# Editing a minibinder against a cytochrome c domain-containing protein

The target is a cytochrome c domain-containing protein from Campylobacterales.

Target sequence: MNASYKALLFNGNCITCHKTDNLNKSAPRIQEIQNNYKNAFPNKKDFIDYMSTWVLNPNEETSLMSTDIKKYGLMPQLGYDKTTLEEISEYIYDTNFDN

Starting binder sequence: SPNLTPEELEEALDQLLALLRGLLVYIKKGKPRKYIRIVTRRTMKNIGKVGLKEARKMVRKFEKEGDKYSLELAAVLKKVIKAYKKSPEGKNDN

The two are predicted to dock like this:
């Protein structure tokens, strides 16, 4: 249930833009996001806290993907609460996105 | 750094900025030294990739912005540059 629910949230909200390949690219690949966040935040809780906080209120000043904002524009606010974004962020942390 | 394409350099500078933001978070939270140490090492490696000239340029950009957050990032980057210059990789970087 929990893993299926988190996967549904991710697949319904994130993968359409943050794909695992470069076909019709409109946002950074999810692996690029995962890599930058894991490198900056080796602790899982800090990864989740920073990503969910940023996605809750997207802004250029605290982005870990600054070049992508220049190229694609700022990500729109999704409208989910912090708890839901934390669950999505945890899924991103735990998932192997290799193609 | 001299062998990076403009796109590769831009990506490496984004990674450097991301690392500095993470490092600042750990410093402000007073997190265990191991996380500060890990992210510092990654930051020094990234400085080696972009080169000292580019890292110093980033310091100047933060100082020009002048707001508290940018100045904190500048201070952190200066400390990591100092550590990098003392490292085997950094001794010969100009």
């Amino acid at each position: 249930m929990n893993a299926s629910y988190k996967a549904l949230l991710f697949n319904g909200n994130c993968i359409t833009c943050h794909k695992t390949d470069n076909l019709n690219k409109s946002a950074p690949r999810i692996q690029e996001i995962q890599n930058n966040y894991k490198n900056a935040f080796p602790n899982k809780k800090d990864f989740i806290d920073y990503m969910s906080t940023w996605v809750l209120n997207p802004n250029e000043e605290t982005s870990l993907m600054s070049t992508d904002i220049k190229k694609y524009g700022l990500m729109p606010q999704l409208g989910y609460d912090k708890t839901t974004l934390e669950e999505i962020s945890e899924y991103i942390y735990d998932t192997n996105f290799d193609n | 750094s001299p062998n990076l394409t403009p796109e590769e350099l831009e990506e490496a500078l984004d990674q450097l900025l991301a690392l500095l933001r993470g490092l600042l978070v750990y410093i402000k939270k007073g997190k265990p030294r191991k996380y500060i140490r890990i992210v510092t090492r990654r930051t020094m490696k990234n400085i080696g990739k972009v080169g000292l000239k580019e890292a110093r340029k980033m310091v100047r950009k933060f100082e020009k912005e002048g707001d508290k957050y940018s100045l904190e990032l500048a201070a952190v980057l200066k400390k990591v540059i100092k550590a990098y210059k003392k490292s085997p990789e950094g001794k010969n970087d100009n």

The structures and binding effects described here are plausible, but they are computed, not measured.

## 1. Tyrosine 26 to isoleucine

Tyr26, in the binder's first helix, rests against target Phe41, Pro42 and Asp46 and hydrogen-bonds to Asp46 and the Asn43 backbone. Isoleucine is predicted to diminish binding greatly. The variant cannot be placed reliably on the target, perhaps because a short side chain branching near the backbone fits this patch poorly.

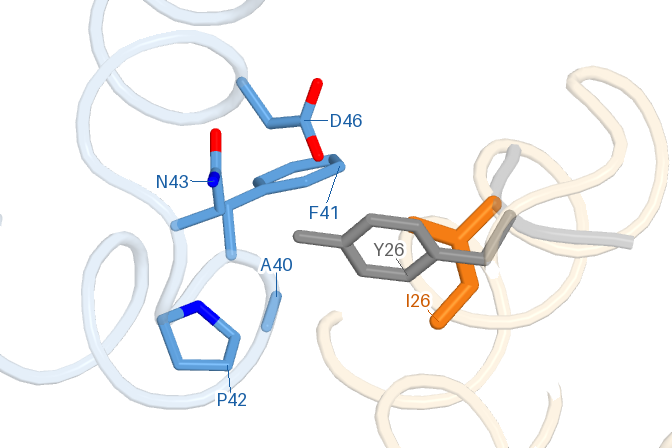
Tyrosine 26 to isoleucine, with the old side chain gray, the new one orange and target residues, including Phe41, Pro42 and Asp46, blue. Here and below, any dashes link polar atoms that lie close in one sampled model; only those that persist from model to model count as bonds in the text.

## 2. Aspartate 14 to glycine

On the same helix, Asp14 touches target Ser66 and hydrogen-bonds to the side chain and backbone of Thr67. The predicted effect of glycine is strongly negative. No dependable complex emerges. Glycine removes the bonding side chain and may also loosen the helix.

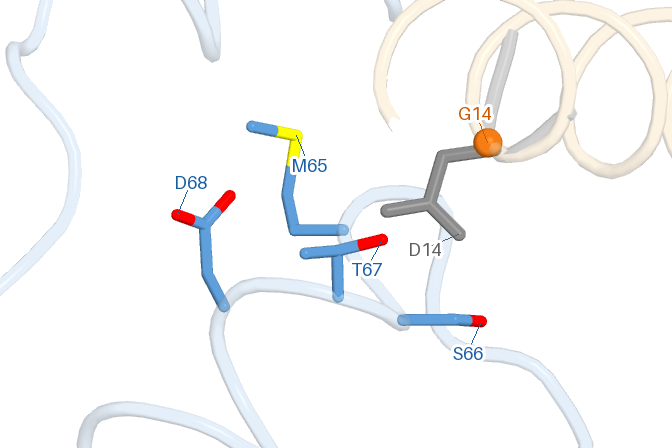
Aspartate 14 to glycine, overlaid on the parent's pose beside target Ser66 and Thr67.

## 3. Alanine 18 to valine

Ala18, also in the first helix, contacts target Leu64. Valine is predicted to boost binding, and this variant becomes the parent sequence for further edits. Val18 reaches both Leu64 and Asn36, probably filling space that alanine leaves empty. Binder Gln15 and Arg21 gain hydrogen bonds to target Asn36 and Ser66, respectively, while binder Glu10 and Asp14 lose contacts around Ser66 and Thr67.

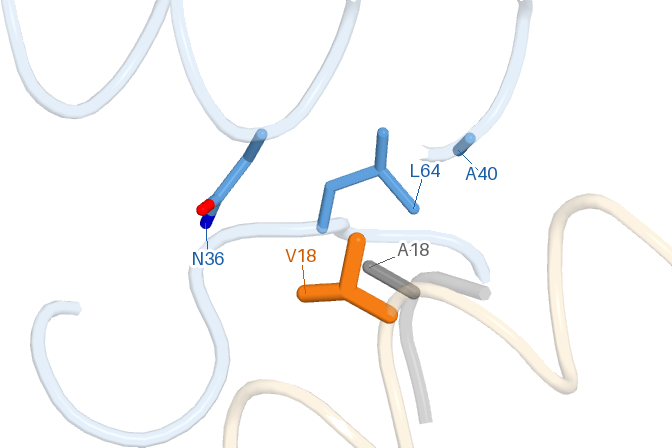
Alanine 18 to valine, with target Asn36, Ala40 and Leu64.

## 4. Glutamate 10 to leucine

Early in the first helix, Glu10 no longer touches target Thr67. With leucine, predicted binding is unchanged, so the parent sequence stands. Leu10 has no stable partner either, which likely explains why the charge matters little.

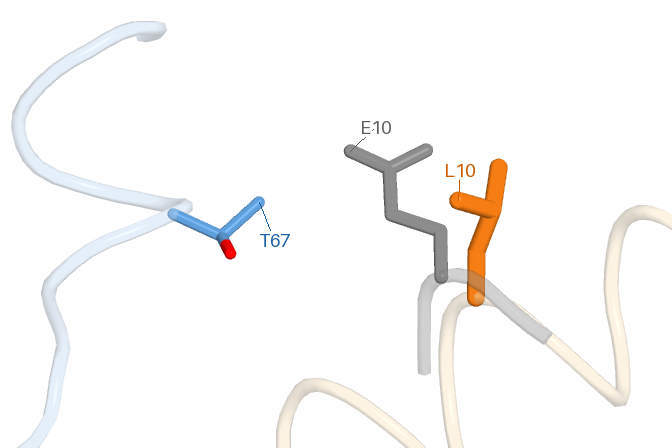
Glutamate 10 to leucine, with target Thr67.

## 5. Tyrosine 26 to arginine

Binder Tyr26 still lies against target Phe41, Pro42 and Asp46, hydrogen-bonding to the last. Arginine is predicted to be deleterious. It keeps Phe41, forms a salt bridge with Asp46 and hydrogen-bonds to Asn43 and the Ala40 backbone. However, neither it nor binder Ile38 touches Pro42, and binder Arg21 and Tyr35 lose hydrogen bonds. The new polar contacts may not repay this disruption and the cost of partly burying a charge.

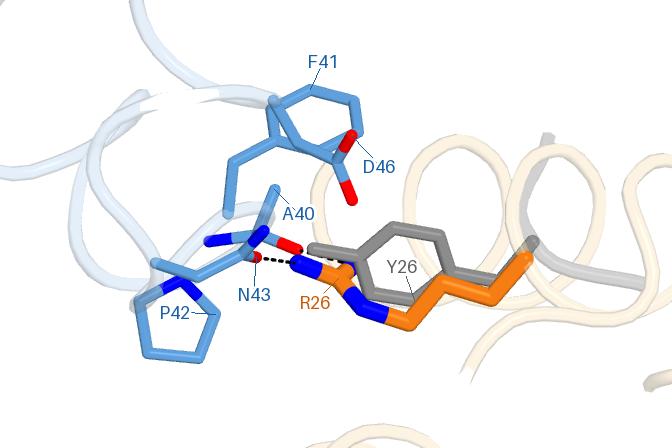
Tyrosine 26 to arginine, with target Ala40, Phe41, Pro42, Asn43 and Asp46.

## 6. Tyrosine 26 to isoleucine, alongside Val18

This edit again removes the ring that meets target Phe41, Pro42 and Asp46, now in a binder carrying Val18. Predicted binding is sharply reduced. Once more the bound arrangement is uncertain, suggesting that Val18 cannot compensate for a poor fit here.

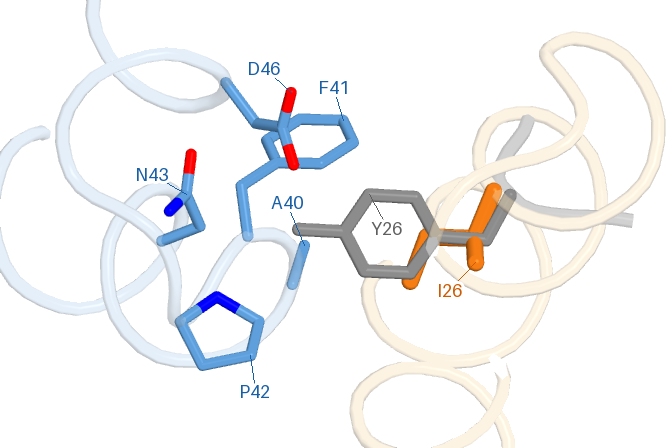
Tyrosine 26 to isoleucine, overlaid on the parent's pose beside target Phe41, Pro42 and Asp46.

## 7. Leucine 19 to serine

Leu19 in the first helix leans on target Asn39. Serine is predicted to diminish binding. It makes no lasting target contact, although binder Val18 now touches target Ala40. A small polar side chain probably cannot cover Asn39 as leucine does.

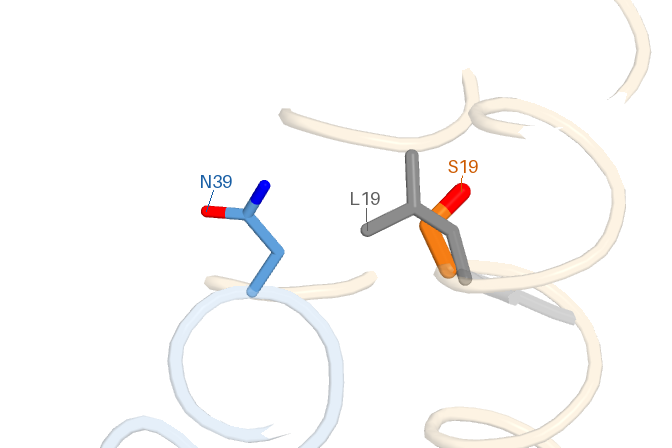
Leucine 19 to serine, with target Asn39.

## 8. Arginine 21 to lysine

From the first helix, Arg21 hydrogen-bonds to the backbone of Glu61 and Ser63 in a target loop. It also touches Leu64 and bonds to Ser66. With lysine, predicted binding is greatly improved, and the edit joins Val18 in the parent sequence.

Lys21 keeps the same partners, and binder Tyr69 gains contact with target Thr62. Lysine's compact charged tip may suit the loop better, but the contacts alone do not explain so large a gain.

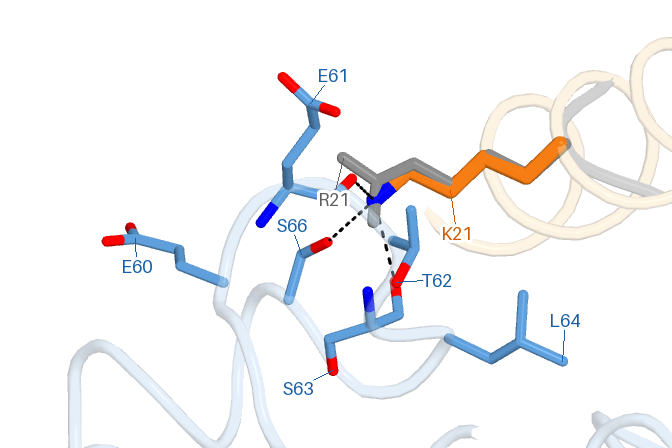
Arginine 21 to lysine, with target Glu61, Thr62, Ser63, Leu64 and Ser66.

## 9. Valine 25 to tyrosine

Val25, a helical turn further along, meets target Phe41 and Tyr50. Tyrosine is predicted to be beneficial and is carried forward in the parent sequence. It retains both aromatic neighbors and hydrogen-bonds to target Asp46 and Asp49. Binder Tyr26 takes over from Tyr35 in bonding to target Asn43, and binder Lys31 settles against Asp46. The likely advantage is a ring that covers the aromatic patch while its hydroxyl reaches the acidic edge.

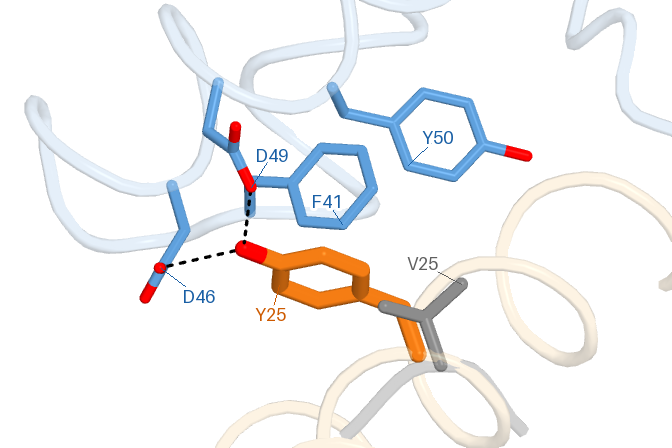
Valine 25 to tyrosine, with target Phe41, Asp46, Asp49 and Tyr50.

## 10. Glutamine 15 to histidine

Gln15 in the first helix hydrogen-bonds to target Asn36 and Asn39. Histidine is predicted to be neutral and is not kept. It only grazes Asn36, and binder Tyr26 loses its bond to target Asp46. These bonds may add little, since water can satisfy the same groups.

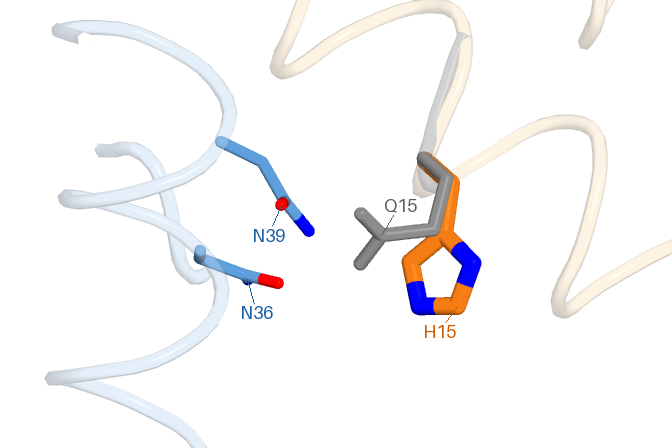
Glutamine 15 to histidine, with target Asn36 and Asn39.

## 11. Leucine 19 to phenylalanine

An aromatic ring replaces binder Leu19, which sits against target Asn39. Predicted binding is essentially unchanged, so leucine stays. Phe19 preserves the contact, and its extra bulk apparently adds nothing. The hydrogen bond to target Asn43 passes from binder Tyr26 to Tyr35.

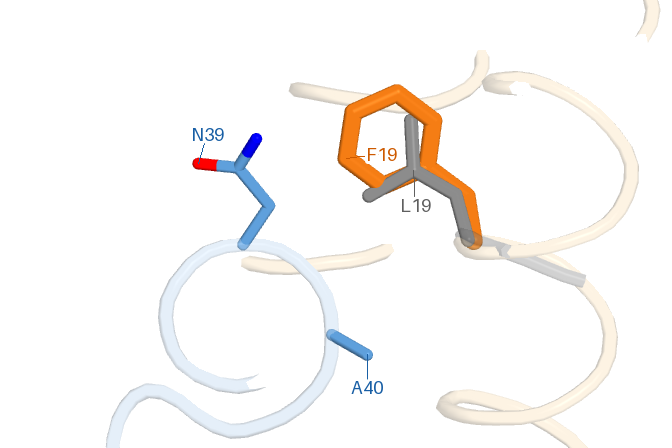
Leucine 19 to phenylalanine, with target Asn39 and Ala40.

## 12. Tyrosine 26 to phenylalanine

In the parent sequence, Tyr26 covers target Phe41, Pro42 and Asp46 and hydrogen-bonds to Asn43 and Asp46. The predicted effect of removing its hydroxyl is negligible, and tyrosine remains. Phe26 covers the same residues without the bonds, suggesting that fit matters more here than hydrogen bonding.

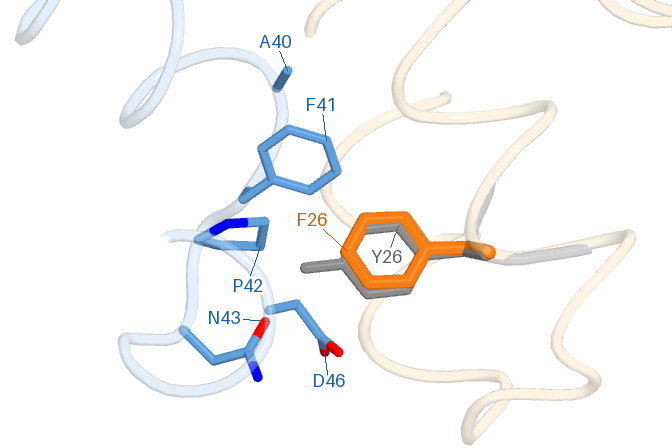
Tyrosine 26 to phenylalanine, with target Phe41, Pro42, Asn43 and Asp46.

## 13. Tyrosine 35 to glutamine

Tyr35, in the binder's second helix, touches target Asn43. Glutamine is predicted to be neutral and is not adopted. It merely brushes Pro42, Asn43 and Asp46, while binder Tyr25, Tyr26 and Lys31 lose some contact with that patch. The ring at 35 therefore seems dispensable.

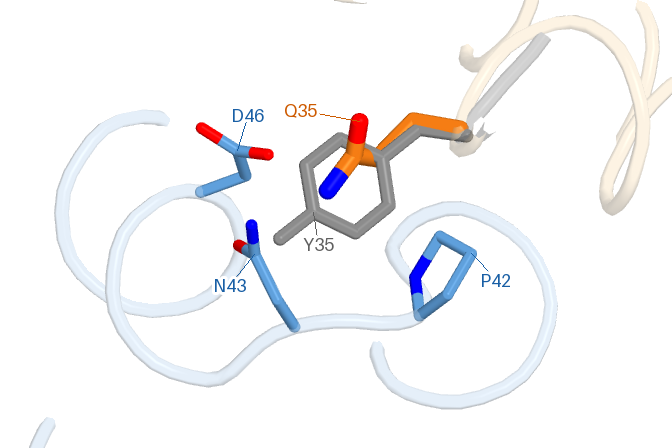
Tyrosine 35 to glutamine, with target Pro42, Asn43 and Asp46.

## 14. Aspartate 14 to threonine

Binder Asp14 hydrogen-bonds to target Thr67. Threonine leaves predicted binding about the same, so aspartate stays. Thr14 maintains the bond, although binder Lys21 and Tyr26 lose theirs to target Ser66 and Asp46, respectively. Set beside glycine, this suggests that a polar side chain suffices, with no need for charge.

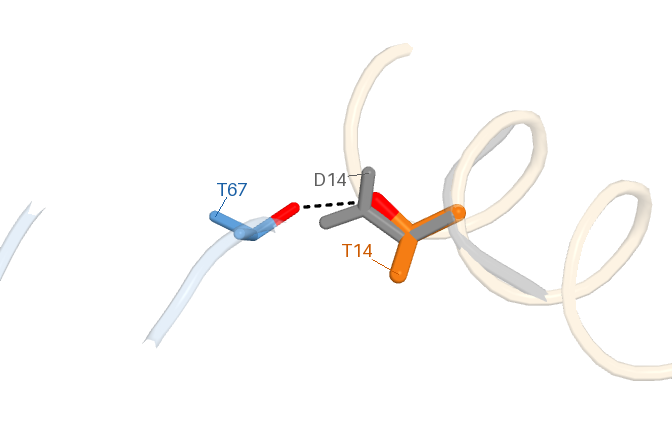
Aspartate 14 to threonine, with target Thr67.

## 15. Tyrosine 26 to methionine

A flexible chain replaces binder Tyr26, which contacts target Phe41, Pro42, Asn43 and Asp46. The predicted effect is neutral, and the parent sequence stands. Met26 touches only Phe41, and binder Tyr25 loses its bonds to target Asp46 and Asp49, so neither those bonds nor a ring at 26 appears essential. Unbranched and uncharged, methionine may avoid the drawbacks of isoleucine and arginine.

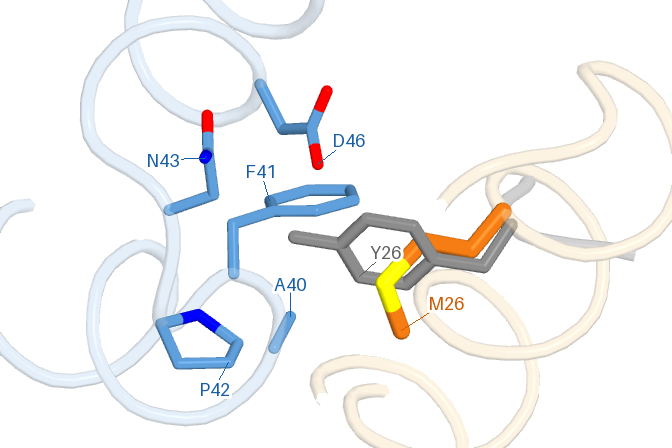
Tyrosine 26 to methionine, with target Phe41, Pro42, Asn43 and Asp46.

## 16. Leucine 19 to isoleucine

Binder Leu19, against target Asn39, is exchanged for its isomer. Predicted binding is unchanged, and leucine is retained. Ile19 holds the contact, while the bond to target Asn43 again shifts from binder Tyr26 to Tyr35. Nonpolar bulk seems to count for more here than exact shape.

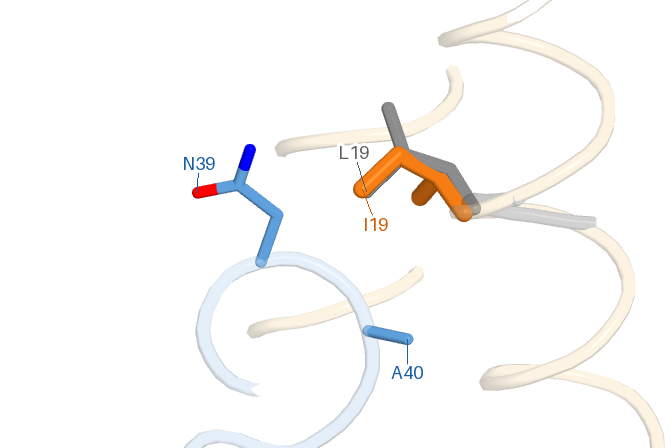
Leucine 19 to isoleucine, with target Asn39 and Ala40.

## What the predictions favor

The best design combines alanine 18 to valine, arginine 21 to lysine and valine 25 to tyrosine. Its predicted binding is greatly improved over the start, and its interface is modelled with confidence.

Final binder sequence: SPNLTPEELEEALDQLLVLLKGLLYYIKKGKPRKYIRIVTRRTMKNIGKVGLKEARKMVRKFEKEGDKYSLELAAVLKKVIKAYKKSPEGKNDN

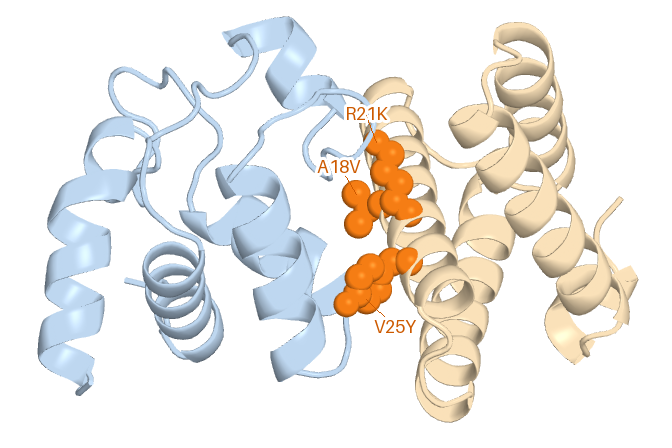
The final complex, with the target pale blue, the binder pale orange and side chains that differ from the start as orange spheres.

The binder's first helix carries most of the interface. The predictions favor valine at 18 against target Asn36 and Leu64, lysine at 21 against the backbone of target Glu61 and Ser63, and tyrosine at 25 where the target's aromatic and acidic residues meet. Binder Lys31, Ile38, Val39, Arg42 and Tyr69 add contacts whose importance is untested.

Elsewhere in the binder, the predictions accept a hydrogen-bonding aspartate or threonine at 14, a sizeable nonpolar residue at 19, and tyrosine, phenylalanine or methionine at 26. Positions 10, 15 and 35 each tolerate the one replacement tried. The choices to avoid are glycine at 14, serine at 19, and arginine or especially isoleucine at 26.